# Editing a nanobody against the Pseudoclavibacter lactose phosphotransferase system repressor

Target repressor: MYATERHALILERIAQHGKVAVRELAGDLDVTPETIRRDLDQLELESLVRRVHGGAVGNALGSLAETAVAERQPLNHDAKVRIGETAEGLIPRGFTGSILIDAGTTTAEIAAALVRRPSDELARLQVISNSLPILALLAAHSELTTIAIGGRVRGLTSAAVGPSALAQLAALRPDLAFIGTNGISAEFGLSTPDPDEAAVKSAMCRGARRVVVAVDASKFDQDALTHIAPLSSVDALVTDQPPRAALADALTENDVEAVLA

Starting nanobody (both chains are numbered sequentially): QVQLQESGGGLVQPGGSLRLSCAASGFTFRLYYMRWYRQAPGEEREFVAFIKLGGVKTNYADSVKGRFTISRDNGKNTLYLQMNSLKPEDTAVYFCVAEGLLREESWGQGTQVTVSS

Structure prediction before any mutation:
Amino acid sequence: MYATERHALILERIAQHGKVAVRELAGDLDVTPETIRRDLDQLELESLVRRVHGGAVGNALGSLAETAVAERQPLNHDAKVRIGETAEGLIPRGFTGSILIDAGTTTAEIAAALVRRPSDELARLQVISNSLPILALLAAHSELTTIAIGGRVRGLTSAAVGPSALAQLAALRPDLAFIGTNGISAEFGLSTPDPDEAAVKSAMCRGARRVVVAVDASKFDQDALTHIAPLSSVDALVTDQPPRAALADALTENDVEAVLA
Amino acid sequence: QVQLQESGGGLVQPGGSLRLSCAASGFTFRLYYMRWYRQAPGEEREFVAFIKLGGVKTNYADSVKGRFTISRDNGKNTLYLQMNSLKPEDTAVYFCVAEGLLREESWGQGTQVTVSS
């Protein structure tokens, strides 16, 4: 059994029972206690569990849980690439105007797809972002006009946040914004763990003439701590799996068109 | 390439009703905001009605509110305008207009509505 498969089983047990014990896991998974201790130490380093004597428990900050960008990039990678290509395809050929791209691993795939357009199309665009990785990618293409939203950069996300970023965003009316979120649900709408990120994402939703959300299905029916925007502020959702049940109903009720990648 | 074809216009008496249709092709209809505009002889084009992508949210010019109903069938790629309680001042060419997510507009050729006794 690969370590990644074993780690998933450990996390599933913590989700179901609130805790795990080293000796029980070792017996159940047919590995040494030392192997389980190394697994739990690695999971704690990743902030996915908290070590206790003889085992581990779930993260006490559930709605505040946040994963570093580097750790999120390999998760659902194929889905994020398809979502990025599909979302980029919503921009008509020959379009002249302004595009805002939010920070995030899924929205980064939108930027990656966008820069593959012919130079004469890129020359028509002004592209705005608060993401250092996205800005670095965009700036490498001199035919684009790249607009950087600056501010305090969060190490975990490499996104600029804070009062300066908000003031810059308030002065702009982009034609289209691509927004990422940590959760999308029927009642709470769009949400993210960090209040400073939520404020920036909320400002993007308010300032743009059209809002497209780009997320994979792992974000469905999740509520993070901080509200970004209601579903009524969203025009379309680009995702890899069809929304179901209450979320599907809420999207229909709010005139949000789901586009499958 | 966006193609819009209006139909359902004609001559009608005051107080009558007509249903306009706009058949759409060459684009992903459910990703387009739809509008009706009208133009009377010698007048500028006038907004009539608007409908969002899913067909739930609508908006109307004050002059037609309560009398006209915009609707869409995304399965048939068709936009509709139900016009009730028609008045002589509703006489105009009615245009179907499609607006993409990035506000690219395409106009139909129009259909004549004449309200006359």

All structures and binding effects described here are predicted by computation, not measured.

## Design 1: K52N and E104D

The binder's Lys52, in CDR2, forms a salt bridge with target Asp235 and lies against Asp255. Glu104, in CDR3, only grazes target Pro92.

With both edits, predicted affinity increases greatly, and this design becomes the parent, the basis for further edits. The pose shifts: Asn52 hydrogen-bonds to and packs against target Glu257, while Asp104 rests on Pro92. In CDR1, Arg30 and Leu31 leave Glu257. Arg30 now hydrogen-bonds to target Thr86 and the Leu260 backbone, and Leu31 meets target Gly89. The shorter side chains may permit a better overall fit, though neither edit can be credited alone.

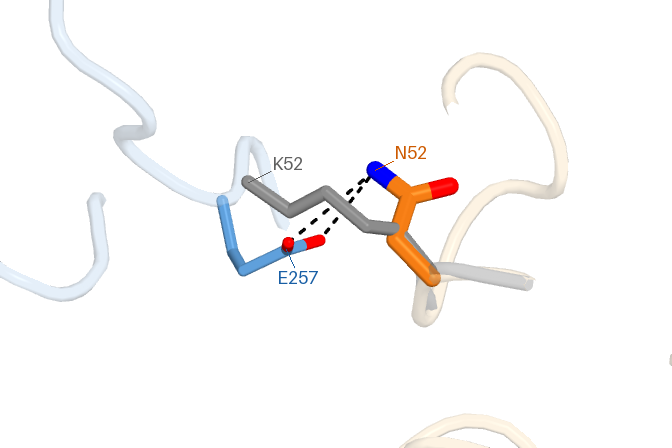
K52N near target Glu257, with the old binder overlaid on the new pose, the old side chain in gray, the new one in orange and target residues in blue. Throughout, dashed lines are the polar contacts of just the one model drawn; a bond that most other predictions lack is treated as absent in the text.

## Design 2: L31N

The binder's Leu31 sits against Gly89 and Leu90 on a target helix.

The modelled interface deteriorates sharply. Asn31 still touches Leu90 and hydrogen-bonds to the backbone of target Thr86 and Gly89. These bonds probably cannot repay the cost of stripping water from an amide and giving up leucine's nonpolar surface.

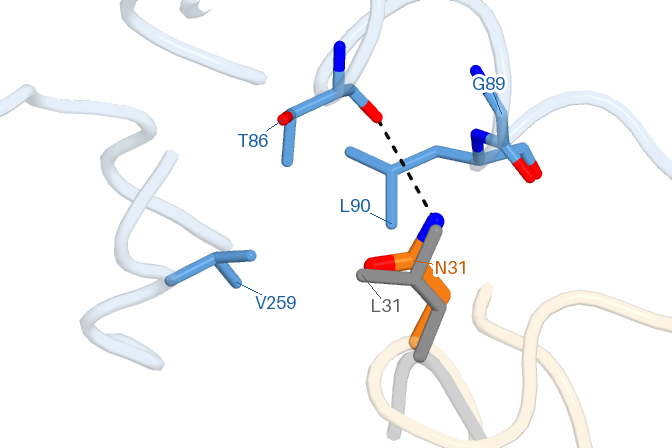
L31N beside target Thr86, Gly89, Leu90 and Val259.

## Design 3: L53G

Leu53, in CDR2, contacts Glu257 on a target strand through both packing and a backbone hydrogen bond.

This design ranks far lower than the parent. Gly53 keeps the hydrogen bond, and neighboring Gly54 adds another to Glu257, but the packing is gone. A side chain seems to matter here, and a run of three glycines may also loosen the loop.

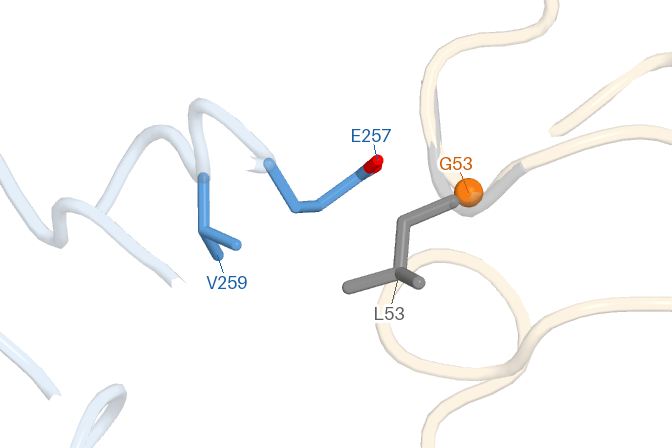
L53G with target Glu257 and Val259.

## Design 4: Y32D and L102D

Tyr32, in CDR1, brushes target Pro92. Leu102, in CDR3, nestles among target Pro92, Phe95, Leu176 and Arg210.

Predicted affinity decreases steeply, and the binder cannot be placed with confidence. Burying a carboxylate in Leu102's largely hydrophobic site is a plausible cause, although losing Tyr32 may contribute.

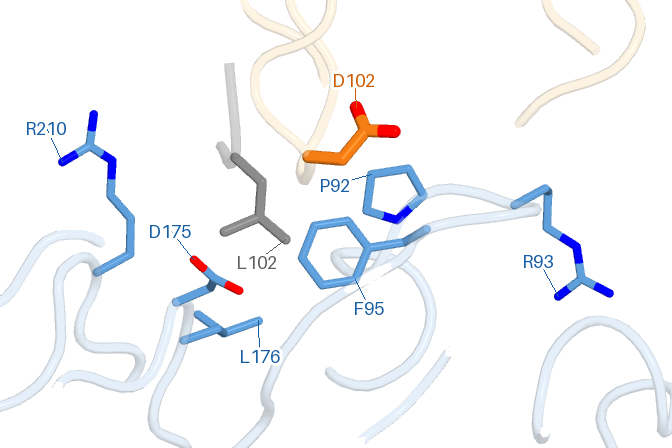
L102D overlaid on the parent's pose, among target Pro92, Phe95, Leu176 and Arg210.

## Design 5: Y32A and D104N

Both binder residues lie by target Pro92, Tyr32 touching it lightly and Asp104 packing against it.

The pair is predicted to destabilize the complex severely, and no reliable pose emerges. Such modest contacts do not explain the result. Tyr32's ring may support the binder's own loops, or Asp104's charge may matter.

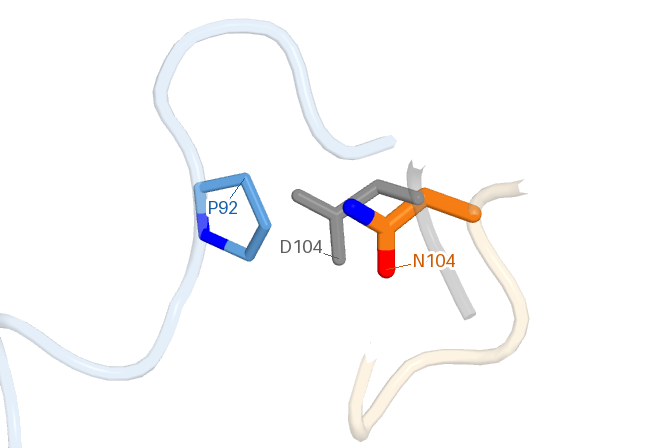
D104N next to target Pro92.

## Design 6: L31F

The parent's Leu31 covers target Gly89 and Leu90.

The modelled interface improves, and Phe31 is carried forward. Its ring keeps both contacts and extends to target Thr86 and Val259, although the binder's Arg30 loses its hydrogen bond to Thr86. Glycine leaves an open spot on a helix, which a broad ring can cover. Together with L31N, this suggests that the site rewards nonpolar area over hydrogen bonding.

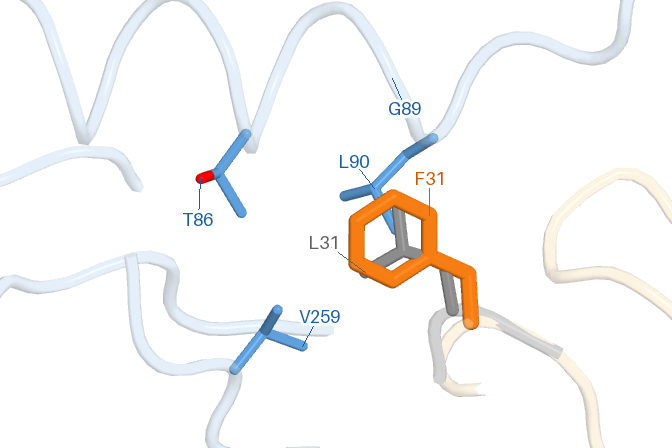
L31F against target Thr86, Gly89, Leu90 and Val259.

## Design 7: Y32E and R103E

Tyr32 makes only glancing contact with target Pro92, while Arg103, in CDR3, sits near the similarly charged target Arg210.

The design ranks much lower. Glu103 settles on Pro92 instead of pairing with Arg210, and Glu32 finds no stable partner. The binder's Leu101 gains contact with target Leu90, but it and Leu102 stop packing on Arg210, and Tyr33 loses a hydrogen bond to target Glu257. Any relief of repulsion is apparently outweighed by these rearrangements or by the loss of Tyr32.

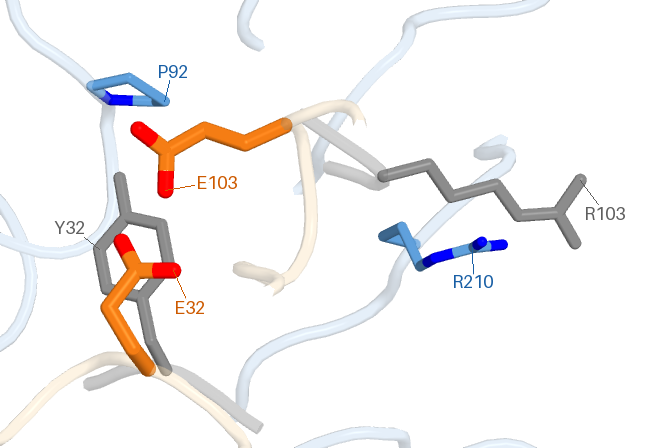
R103E and Y32E with target Pro92 and Arg210.

## Design 8: L53K and D104E

The binder's Leu53 leans on target Glu257, and its Asp104 on target Pro92.

A large decrease in predicted affinity follows, and the binder's placement becomes uncertain. Lysine might seem a natural partner for Glu257, but position 53 may need nonpolar packing instead. Restoring the longer Glu104 could also undo part of the fit gained in Design 1.

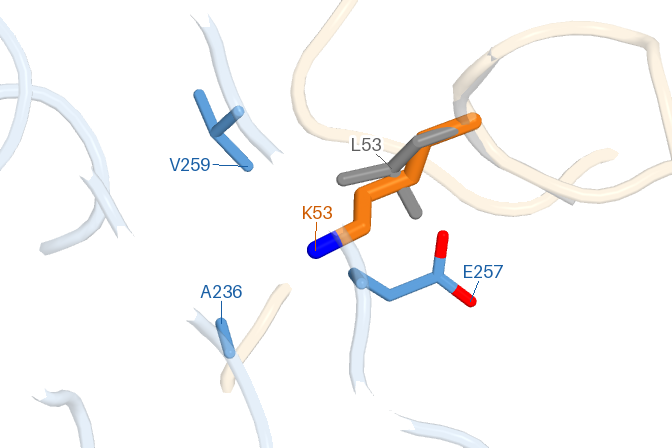
L53K overlaid on the parent's pose, near target Ala236, Glu257 and Val259.

## Design 9: Y33R and L53M

Tyr33, in CDR1, and Leu53 both pack against target Glu257, and Tyr33 also hydrogen-bonds to it.

These edits are predicted to stabilize the complex, and both enter the parent. Arg33 and Met53 each keep the packing, Met53 makes a backbone hydrogen bond to Glu257, and the binder's Leu101 gains contact with target Leu90. Flexible, nonpolar methionine may fit the strand well. Arginine may suit the acidic surroundings despite approaching target Arg210, but the two contributions cannot be separated.

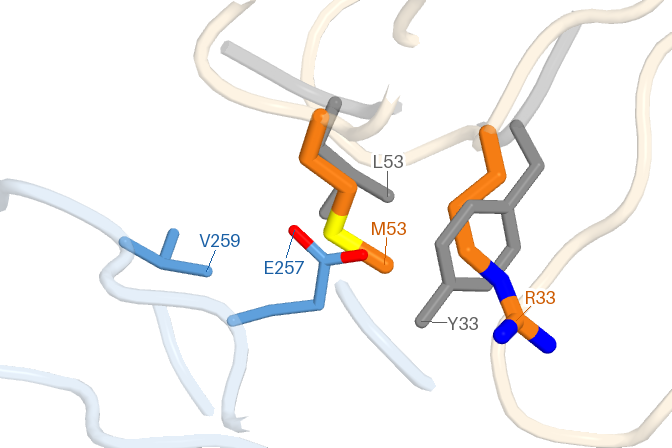
L53M and Y33R beside target Glu257 and Val259.

## Design 10: K57T and L101P

Lys57, in CDR2, forms a salt bridge with target Asp255. Leu101, in CDR3, touches target Leu90 and makes a backbone hydrogen bond to target Arg210.

Predicted affinity decreases. Thr57 merely skims target Thr252, and Pro101 keeps the Leu90 contact but loses the hydrogen bond, perhaps because proline restricts the backbone and lacks an amide hydrogen. The binder's Asp104 also leaves Pro92. Arg33 moves away from Arg210 and forms salt bridges with Asp255 and Glu257, which apparently do not compensate.

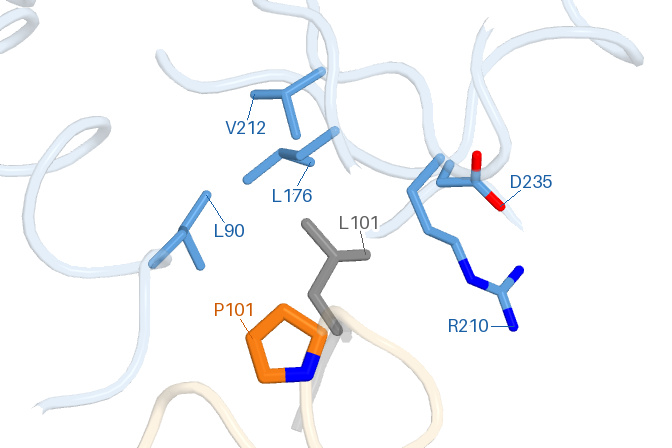
L101P among target Leu90, Leu176, Arg210, Val212 and Asp235.

## Design 11: R33N and N52E

The binder's Arg33 and Asn52 both rest on target Glu257. Asn52 also hydrogen-bonds to it, while Arg33 lies near target Arg210.

The modelled interface deteriorates greatly, leaving no trustworthy pose. Repulsion is a likely reason, since the edits remove a positive charge and add a negative one beside Glu257.

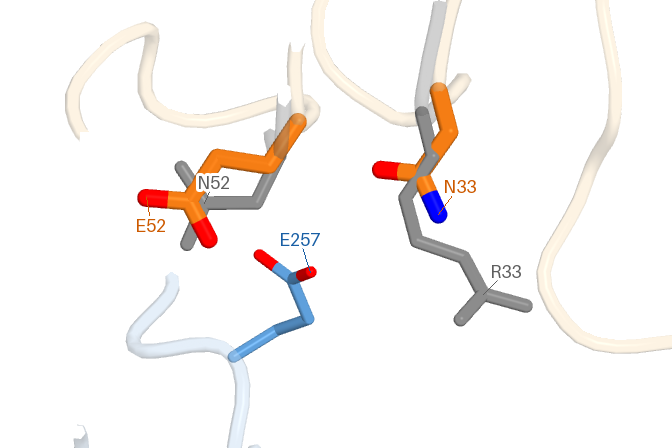
N52E and R33N at target Glu257.

## Design 12: R30S and R33Y

Arg30 hydrogen-bonds to the backbone of target Leu260. Arg33 lies against target Glu257, close to Arg210.

This design ranks lower than the parent. Ser30, probably too short to reach, makes no lasting contact. Tyr33 still packs on Glu257, but the binder's Leu101 loses target Leu90. Because position 30 changes too, this reversion does not isolate the value of Arg33.

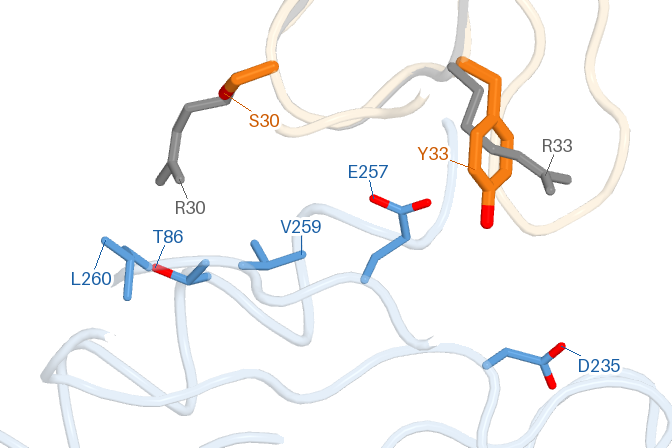
R33Y and R30S with target Thr86, Asp235, Glu257, Val259 and Leu260.

## Design 13: R30H and L102F

Arg30 reaches the target's Leu260 backbone, and Leu102 fits among target Ile91, Pro92, Phe95, Leu176 and Arg210.

The edits are predicted to destabilize the complex strongly. His30 holds no steady contact. Phe102 keeps Pro92, Phe95 and Leu176, but exchanges Ile91 and Arg210 for target Asp175. The binder's Leu101 and Asp104 also lose their packing on Leu90 and Pro92, respectively. The ring may be too bulky for leucine's place, displacing CDR3, though losing Arg30 could share the blame.

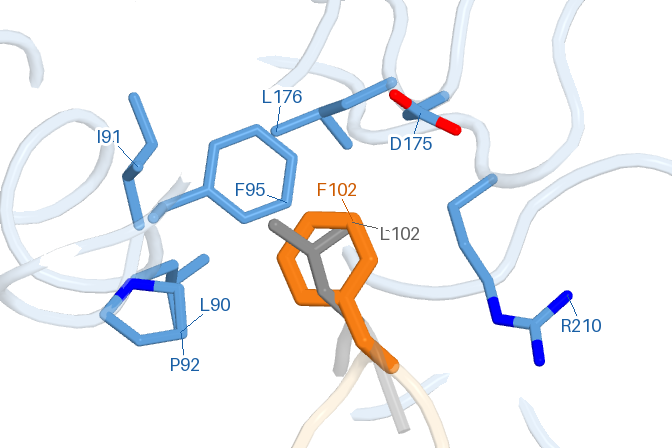
L102F amid target Ile91, Pro92, Phe95, Asp175, Leu176 and Arg210.

## Design 14: R30D and Y32I

Arg30 bonds to the backbone of target Leu260, while Tyr32 just reaches target Pro92.

Predicted affinity decreases sharply, and the pose is left unresolved. Aspartate lacks arginine's reach and hydrogen-bond donors, and isoleucine may not replace the aromatic ring. Either edit could be responsible.

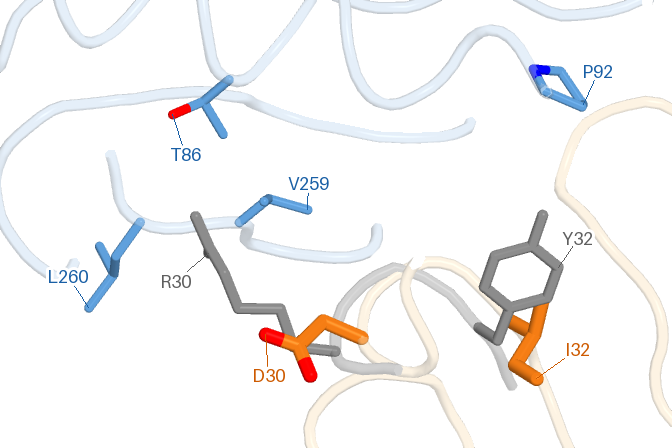
R30D and Y32I near target Thr86, Pro92, Val259 and Leu260.

## The overall best design

Design 9, carrying L31F, Y33R, K52N, L53M and E104D, ranks highest. It stands far above the starting nanobody, and its interface is predicted with confidence.

Final sequence: QVQLQESGGGLVQPGGSLRLSCAASGFTFRFYRMRWYRQAPGEEREFVAFINMGGVKTNYADSVKGRFTISRDNGKNTLYLQMNSLKPEDTAVYFCVAEGLLRDESWGQGTQVTVSS

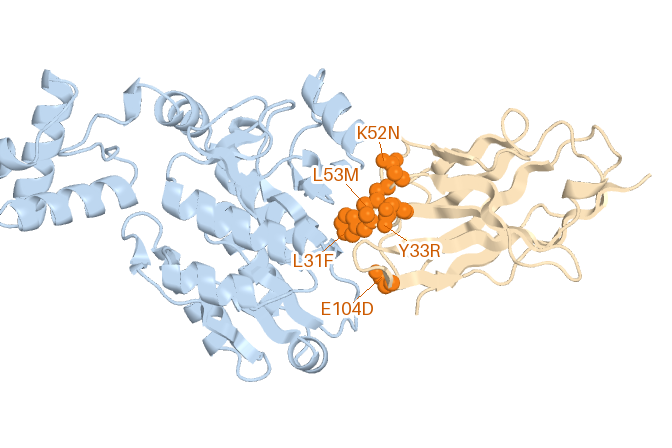
The final complex, with the target pale blue, the binder pale orange and side chains that differ from the start as orange spheres.

## What this target wants from a binder

The predictions favor two nonpolar anchors on the binder: a broad ring at position 31, over target Gly89, Leu90 and Val259, and leucine at 102, in the site around target Pro92, Phe95 and Leu176. Around target Glu257, they favor neutral, polar Asn52, a nonpolar side chain such as methionine at 53, and possibly arginine at 33.

The best model also uses Arg30 to reach the target's Leu260 backbone, Lys57 to pair with Asp255, Leu101 to bond with Arg210 through its backbone, and Asp104 to rest on Pro92. Tyr32 seems worth keeping despite its slight contact, since every design replacing it ranks far lower, though always alongside another edit.

The clearest things to avoid are a polar side chain such as asparagine at 31 and glycine at 53. Paired edits also argue, less directly, against shortening residue 30, an acid at 52 or 103, lysine at 53, proline at 101, and charge or extra bulk at 102. In these models, added hydrogen bonds and salt bridges do not by themselves make a better design, especially when packing is lost.